Side-chain replacements in a minibinder against the DhaL domain of dihydroxyacetone kinase

The target is the DhaL domain of dihydroxyacetone kinase from Komagataella pastoris.

Target sequence: KLYADLLESGVKKVISKEPKITLYDTVAGDGDCGETLANGSNAILKALAEGKLDLKDGVKSLVQITDIVETAMGGTSGGLYSIFISALAKSLKEKELSEGAYTLTLETISGSLQAALQSLFKYTRARTGDRTLIDALEPFVKEFAKSKDLKLANKAAHDGAEATRKLEAKFGRASYVAEEEFKQFESEGGLPDPGAIGLAALISGITD

Starting binder sequence: MTLDEAVKQMESLVENNEFSEESVKKSIKIFEKALEEFEGDEIEKKLAKVYYKIFKKLLRLSQR

All structures and outcomes described here are computational predictions, and none has been checked by experiment.

The first design carries Asp4→Ser/Lys25→Glu, in binder helices 1 and 2, and ranks level with the starting sequence, which serves as the baseline. The replacements remove one negative charge and reverse a positive one. Neither sequence can be placed reliably on the target, so there are no contacts to compare, and the replacements are dropped.

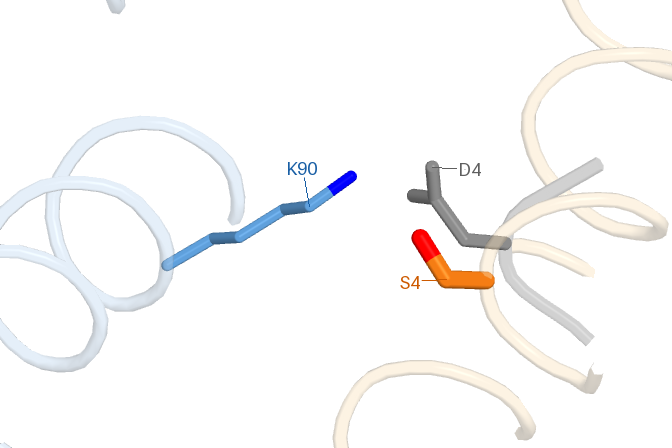
Asp4→Ser is shown with target Lys90, with the old side chain in gray, the new one in orange and the target in blue. Throughout, dashed lines are the polar contacts of just the one model drawn; a bond that most other predictions lack is treated as absent in the text.

Asp4→Tyr alone leaves computed binding essentially unchanged. The binding mode remains undefined with a large aromatic residue at this helix 1 position, as it does with the small serine, and Asp4 stays.

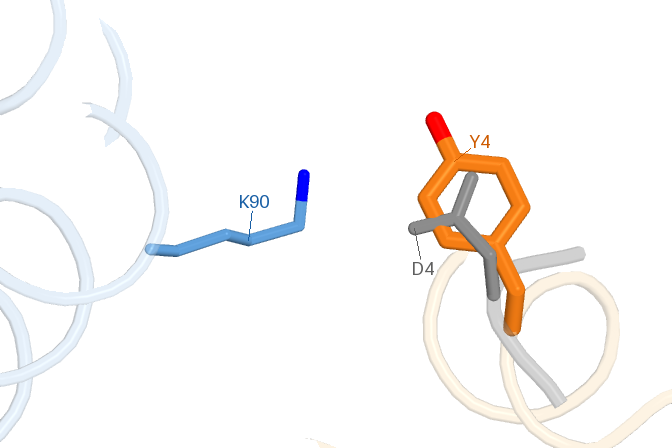
Asp4→Tyr is shown with target Lys90.

Asp4→Ser/Ile43→Thr is predicted to have no appreciable effect on the complex. Threonine makes position 43, in helix 3, smaller and more polar without adding a charge. The binder still finds no clear orientation, and the baseline is unchanged.

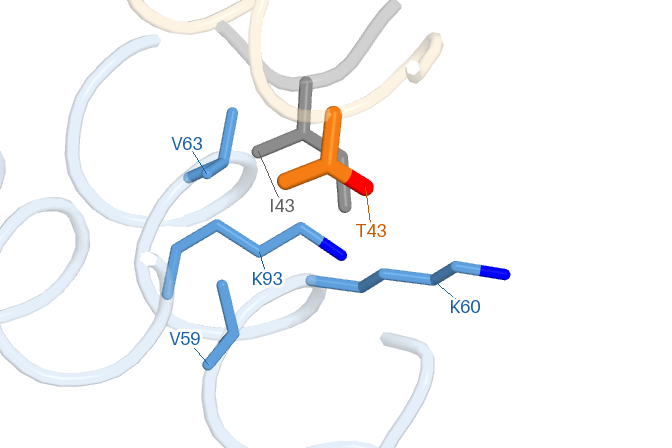
Ile43→Thr is shown with target Val59, Lys60, Val63 and Lys93.

Tyr51→Gln/Ile54→Gln, both in helix 3, ranks about the same as the baseline. This design does yield interpretable contacts: Gln54 hydrogen-bonds to target Glu70 and rests against Ser82 and Ile83, while Gln51 only grazes target Ser86, Lys90 and Tyr123. The contacts do not explain why no gain follows, and neither glutamine is kept.

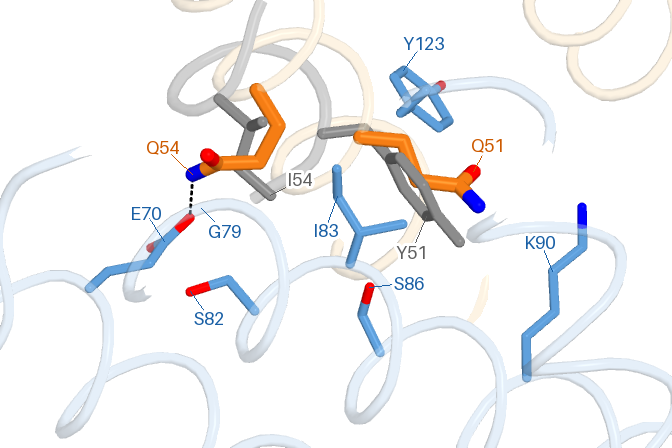
Tyr51→Gln/Ile54→Gln is shown with target Glu70, Ser82, Ile83, Ser86, Lys90 and Tyr123.

Leu47→Glu/Tyr51→His is predicted to destabilize the complex. Both replacements make helix 3 more polar, and one puts a charge in place of an aliphatic side chain. A loss of useful nonpolar surface is plausible, but neither this design nor the baseline is positioned well enough to show it. The pair is discarded.

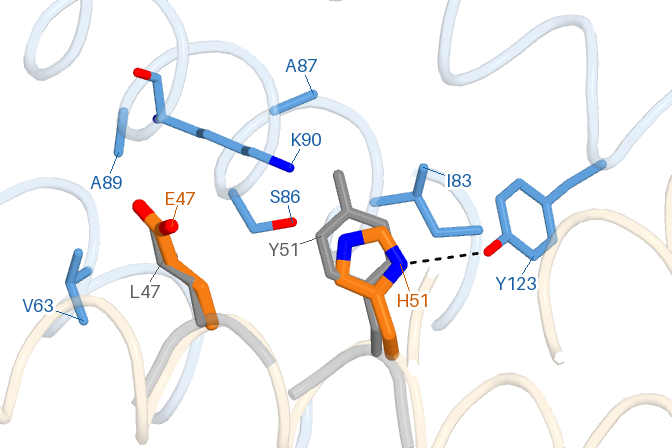
Leu47→Glu/Tyr51→His is shown with target Val63, Ser86, Ala89, Lys90 and Tyr123.

With Lys53→His/Lys57→Tyr, computed binding goes down slightly. Helix 3 trades two flexible, positively charged side chains for largely neutral rings. The lost charge may matter, although there is no dependable bound structure to confirm this, and both lysines remain.

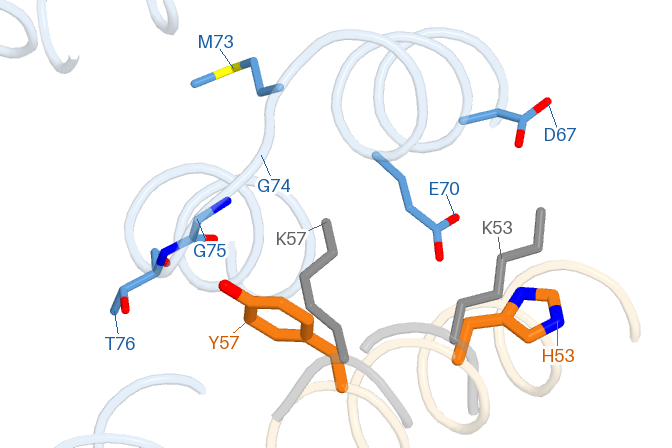
Lys53→His/Lys57→Tyr is shown with target Asp67, Glu70 and Met73 through Thr76.

Met10→His, in helix 1, is expected to enhance affinity. Whereas the methionine version has no settled placement, the binder now adopts a defined one, in which His10 lies against target Tyr123 and hydrogen-bonds to it. An imidazole offers both a flat face and polar nitrogens, a combination that suits tyrosine and may help fix the binder's orientation. This design becomes the baseline.

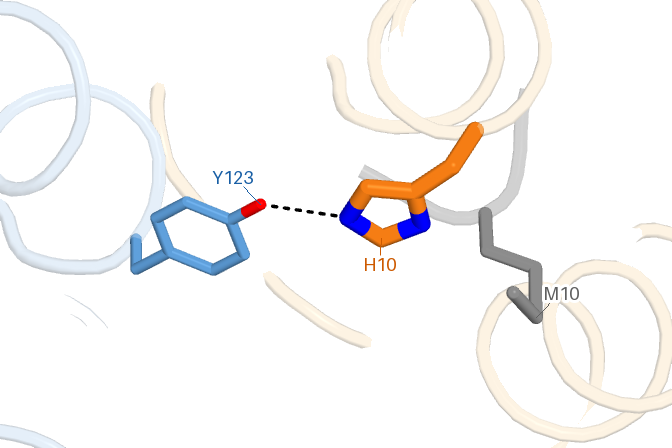
Met10→His is shown with target Tyr123.

Leu59→Tyr/Gln63→Lys, near the end of helix 3, makes no real difference to the ranking. Neither position engages the target consistently, before or after replacement. Elsewhere, binder Val14 gains contact with target Lys122, while binder Leu3 and Asn17 lose contact with target Lys90 and Arg125, respectively. The replaced residues appear to lie outside the interface, and the pair is not retained.

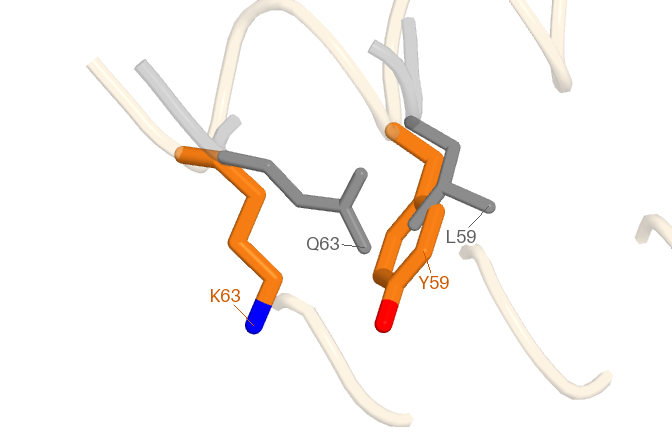
Leu59→Tyr/Gln63→Lys is shown with no target residue near enough to be drawn.

Asp4→Glu/Lys53→Tyr ranks lower than the baseline. Before replacement, Asp4 forms a salt bridge with target Lys90 while lying near the like-charged Glu94, and Lys53 bridges to target Asp67 and Glu70. Afterwards, the binder has no reliable placement. Glutamate preserves the charge at position 4, whereas tyrosine cannot form the salt bridges of position 53, so the latter is the likelier cause, although it is not tested alone. Both are rejected.

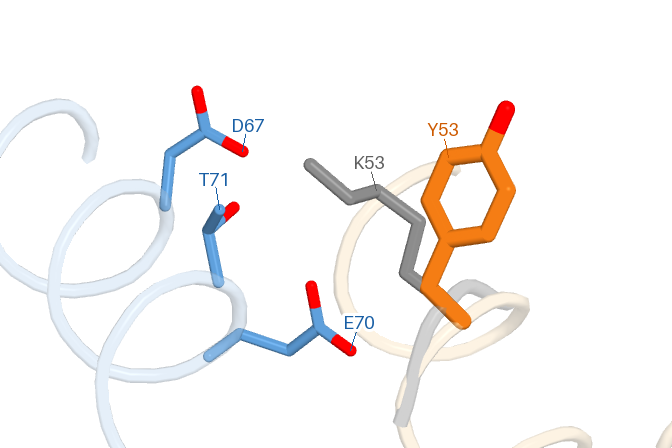
Lys53→Tyr is shown with target Asp67, Glu70 and Thr71.

Ile43→Asp/Val50→Ile, both in helix 3, is predicted to stabilize the complex. Ile43 merely rests against target Lys60, whereas Asp43 forms salt bridges with both Lys60 and Lys93, at the price of approaching target Glu96. Ile50 keeps the valine's contacts with target Thr66 and Asp67 and also reaches Glu70. In addition, binder Glu11 gains a hydrogen bond to target Ser119 and binder Lys46 a salt bridge to target Asp67, while binder Leu47 loses contact with target Ser86. A carboxylate between two lysines is an attractive explanation, but its contribution cannot be separated from that of the larger side chain at position 50. Both replacements enter the baseline.

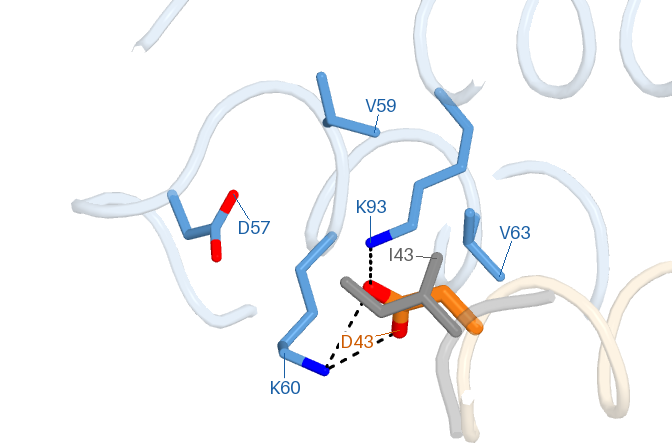
Ile43→Asp is shown with target Asp57, Lys60, Val63 and Lys93.

Phe19→Trp, in the loop after helix 1, leaves expected affinity about where it is. Both rings lie against target Tyr123, and the indole adds a hydrogen bond to that residue's backbone. Binder Asn17 also gains a hydrogen bond to target Arg127, and binder Leu47 regains target Ser86. These additions bring no evident benefit, suggesting that phenylalanine already supplies what the site needs, and Phe19 stays.

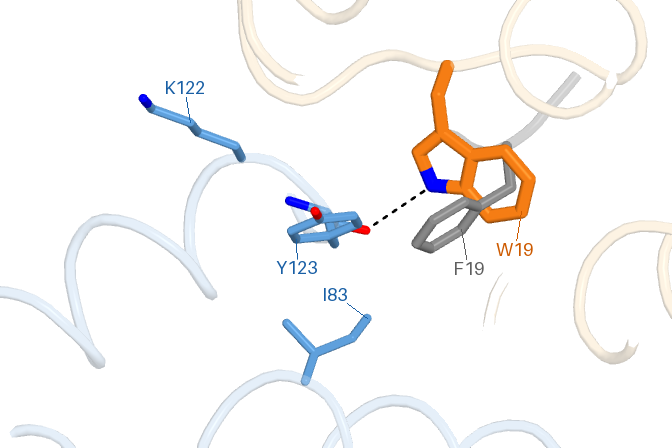
Phe19→Trp is shown with target Ile83, Lys122 and Tyr123.

Lys57→Ile, in helix 3, is expected to reduce affinity sharply. Lys57 forms a salt bridge with target Glu70 and donates a hydrogen bond to its backbone. A short, branched hydrocarbon can do neither, and the binding mode becomes uncertain. Because the replacement is made alone, it points to these polar interactions as an anchor of the interface. The lysine is kept.

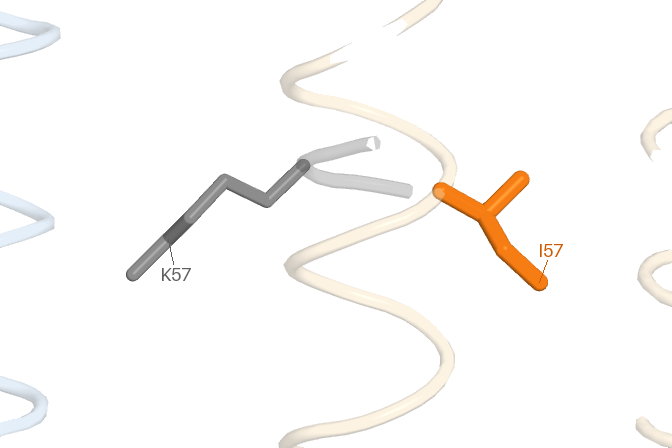
Lys57→Ile is shown with the old binder superimposed on the new pose and no target residue within drawing range.

Lys57→Arg/Ser62→Gly ranks alongside the baseline. Arginine preserves both interactions with target Glu70, adds hydrogen bonds to the backbone of target Met73 and Gly75, and touches Gly79. Position 62, further along helix 3, makes no persistent contact in either form. Among other shifts, binder Asn17 gains backbone hydrogen bonds with target Thr124 and Arg125, while binder Phe19 loses target Tyr123. Either long, positively charged donor thus seems adequate at position 57, and the baseline stands.

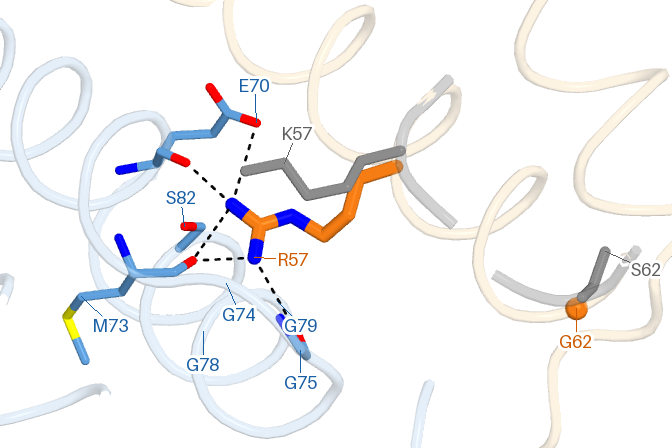
Lys57→Arg/Ser62→Gly is shown with target Glu70, Met73, Gly75 and Gly79.

Computed binding holds steady with Leu61→Gln, late in helix 3. Leucine sits against target Gly75, which glutamine only brushes. Salt bridges from binder Glu18 to target Arg125 and from binder Lys46 to target Asp67 also disappear, so these contacts probably contribute little. The replacement is not adopted.

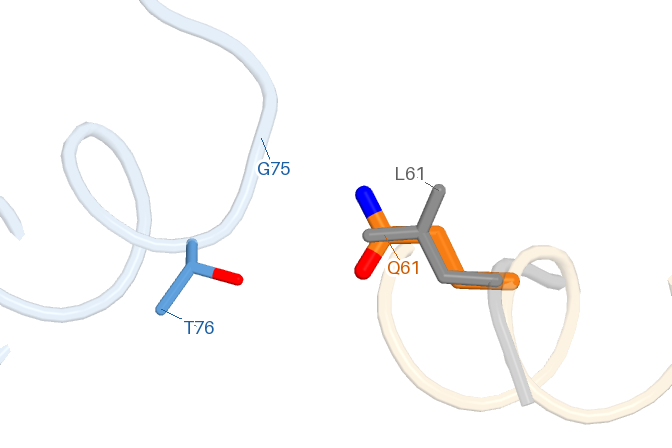
Leu61→Gln is shown with target Gly75 and Thr76.

Leu47→Lys, in helix 3, is predicted to destabilize the complex severely. Leucine nestles against target Val63, Ala89 and Lys90, and with lysine the binder loses its defined placement. The likely difficulty is a charge forced onto a largely nonpolar patch, here beside a target lysine. The earlier decline with Leu47→Glu/Tyr51→His is consistent with neither charge being welcome, though that design alters two positions. Leu47 is retained.

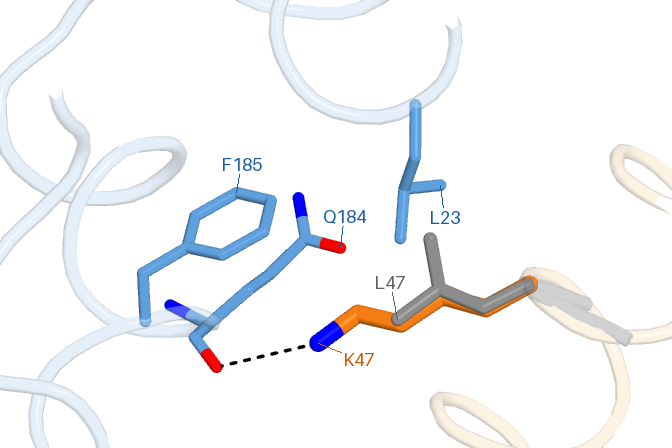
Leu47→Lys is shown with target Leu23, Gln184 and Phe185, with the old binder superimposed on the new pose.

Leu58→Val/Gln63→Ile, both in helix 3, probably ranks lower. Position 58 has no lasting target contact with either side chain, while Ile63 makes new contact with target Gly75 and Gly79. Binder Glu44 reaches target Leu97, and the salt bridges of binder Glu18 and Lys46 are lost. Those same bridges vanish without penalty in Leu61→Gln, so the contacts offer no clear explanation. The pair is set aside.

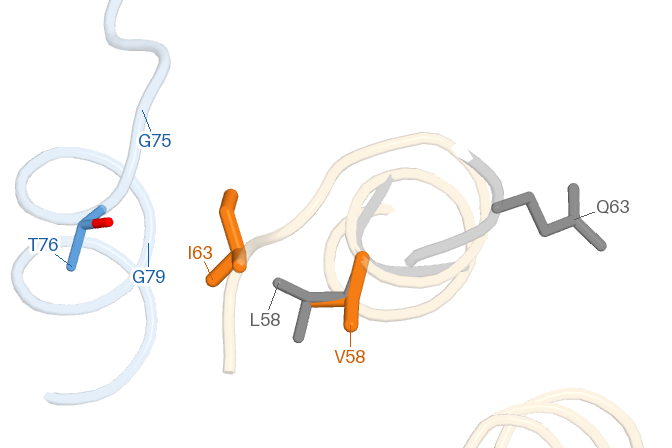
Leu58→Val/Gln63→Ile is shown with target Gly75, Thr76 and Gly79, with the old binder superimposed on the new pose.

With Phe55→Leu, in helix 3, computed binding goes up. Phenylalanine touches target Tyr123, whereas leucine makes no sustained target contact. Binder Glu11, however, gains a hydrogen bond to Tyr123 and binder Glu15 comes against target Lys122, while binder Lys46 parts from target Asp67. The benefit is therefore probably indirect: a smaller hydrophobic residue may let helix 1 and the following loop settle more favorably around the tyrosine. The replacement is carried forward.

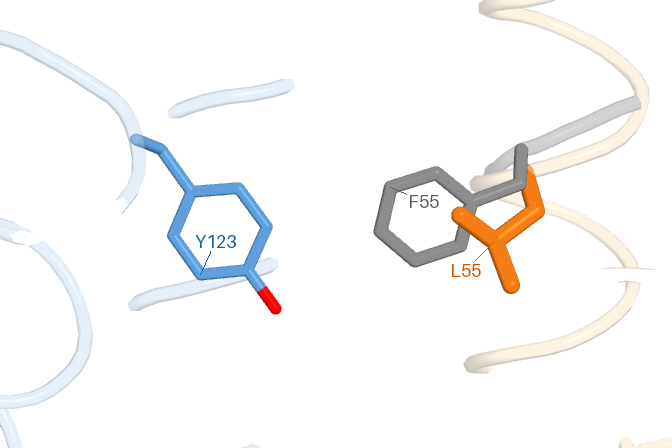
Phe55→Leu is shown with target Tyr123.

The best design overall is Met10→His/Ile43→Asp/Val50→Ile/Phe55→Leu. It ranks far higher than the starting binder, and its interface is predicted with moderate confidence.

Final binder sequence: MTLDEAVKQHESLVENNEFSEESVKKSIKIFEKALEEFEGDEDEKKLAKIYYKILKKLLRLSQR

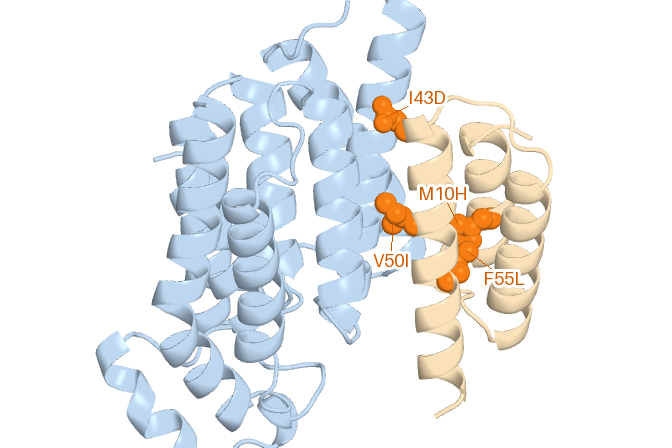
The final complex is shown with the target in pale blue, the binder in pale orange and the side chains that differ from the start as orange spheres.

Against this target, the predictions favor a binder whose helix 3 presents a nonpolar center flanked by complementary charges. In the center, binder Leu47 covers target Val63, Ser86, Ala89 and Lys90, and binder Ile50, Tyr51 and Ile54 extend the packing across target Thr66, Asp67, Ser82, Ile83 and Ser86. Leu47 appears the most demanding of these, since glutamines at positions 51 and 54 are tolerated, at least in the starting sequence. At one end, the acidic Asp43 pairs with target Lys60 and Lys93, although its benefit is seen only together with Ile50. At the other, long basic side chains are favored: Lys53 for target Asp67 and Glu70, and lysine or arginine at position 57 for Glu70 and the nearby backbone.

A second patch centers on target Lys122 and Tyr123. Here the predictions favor a hydrogen-bonding ring such as histidine at binder position 10, supported by Glu11 and an aromatic residue at 19, with leucine preferred to phenylalanine at 55. They argue against a charge at position 47 and against removing the positive charge at 57, and probably at 53. They offer little reason to seek extra contacts from binder positions 58 to 63, where none of the replacements tried raises computed binding.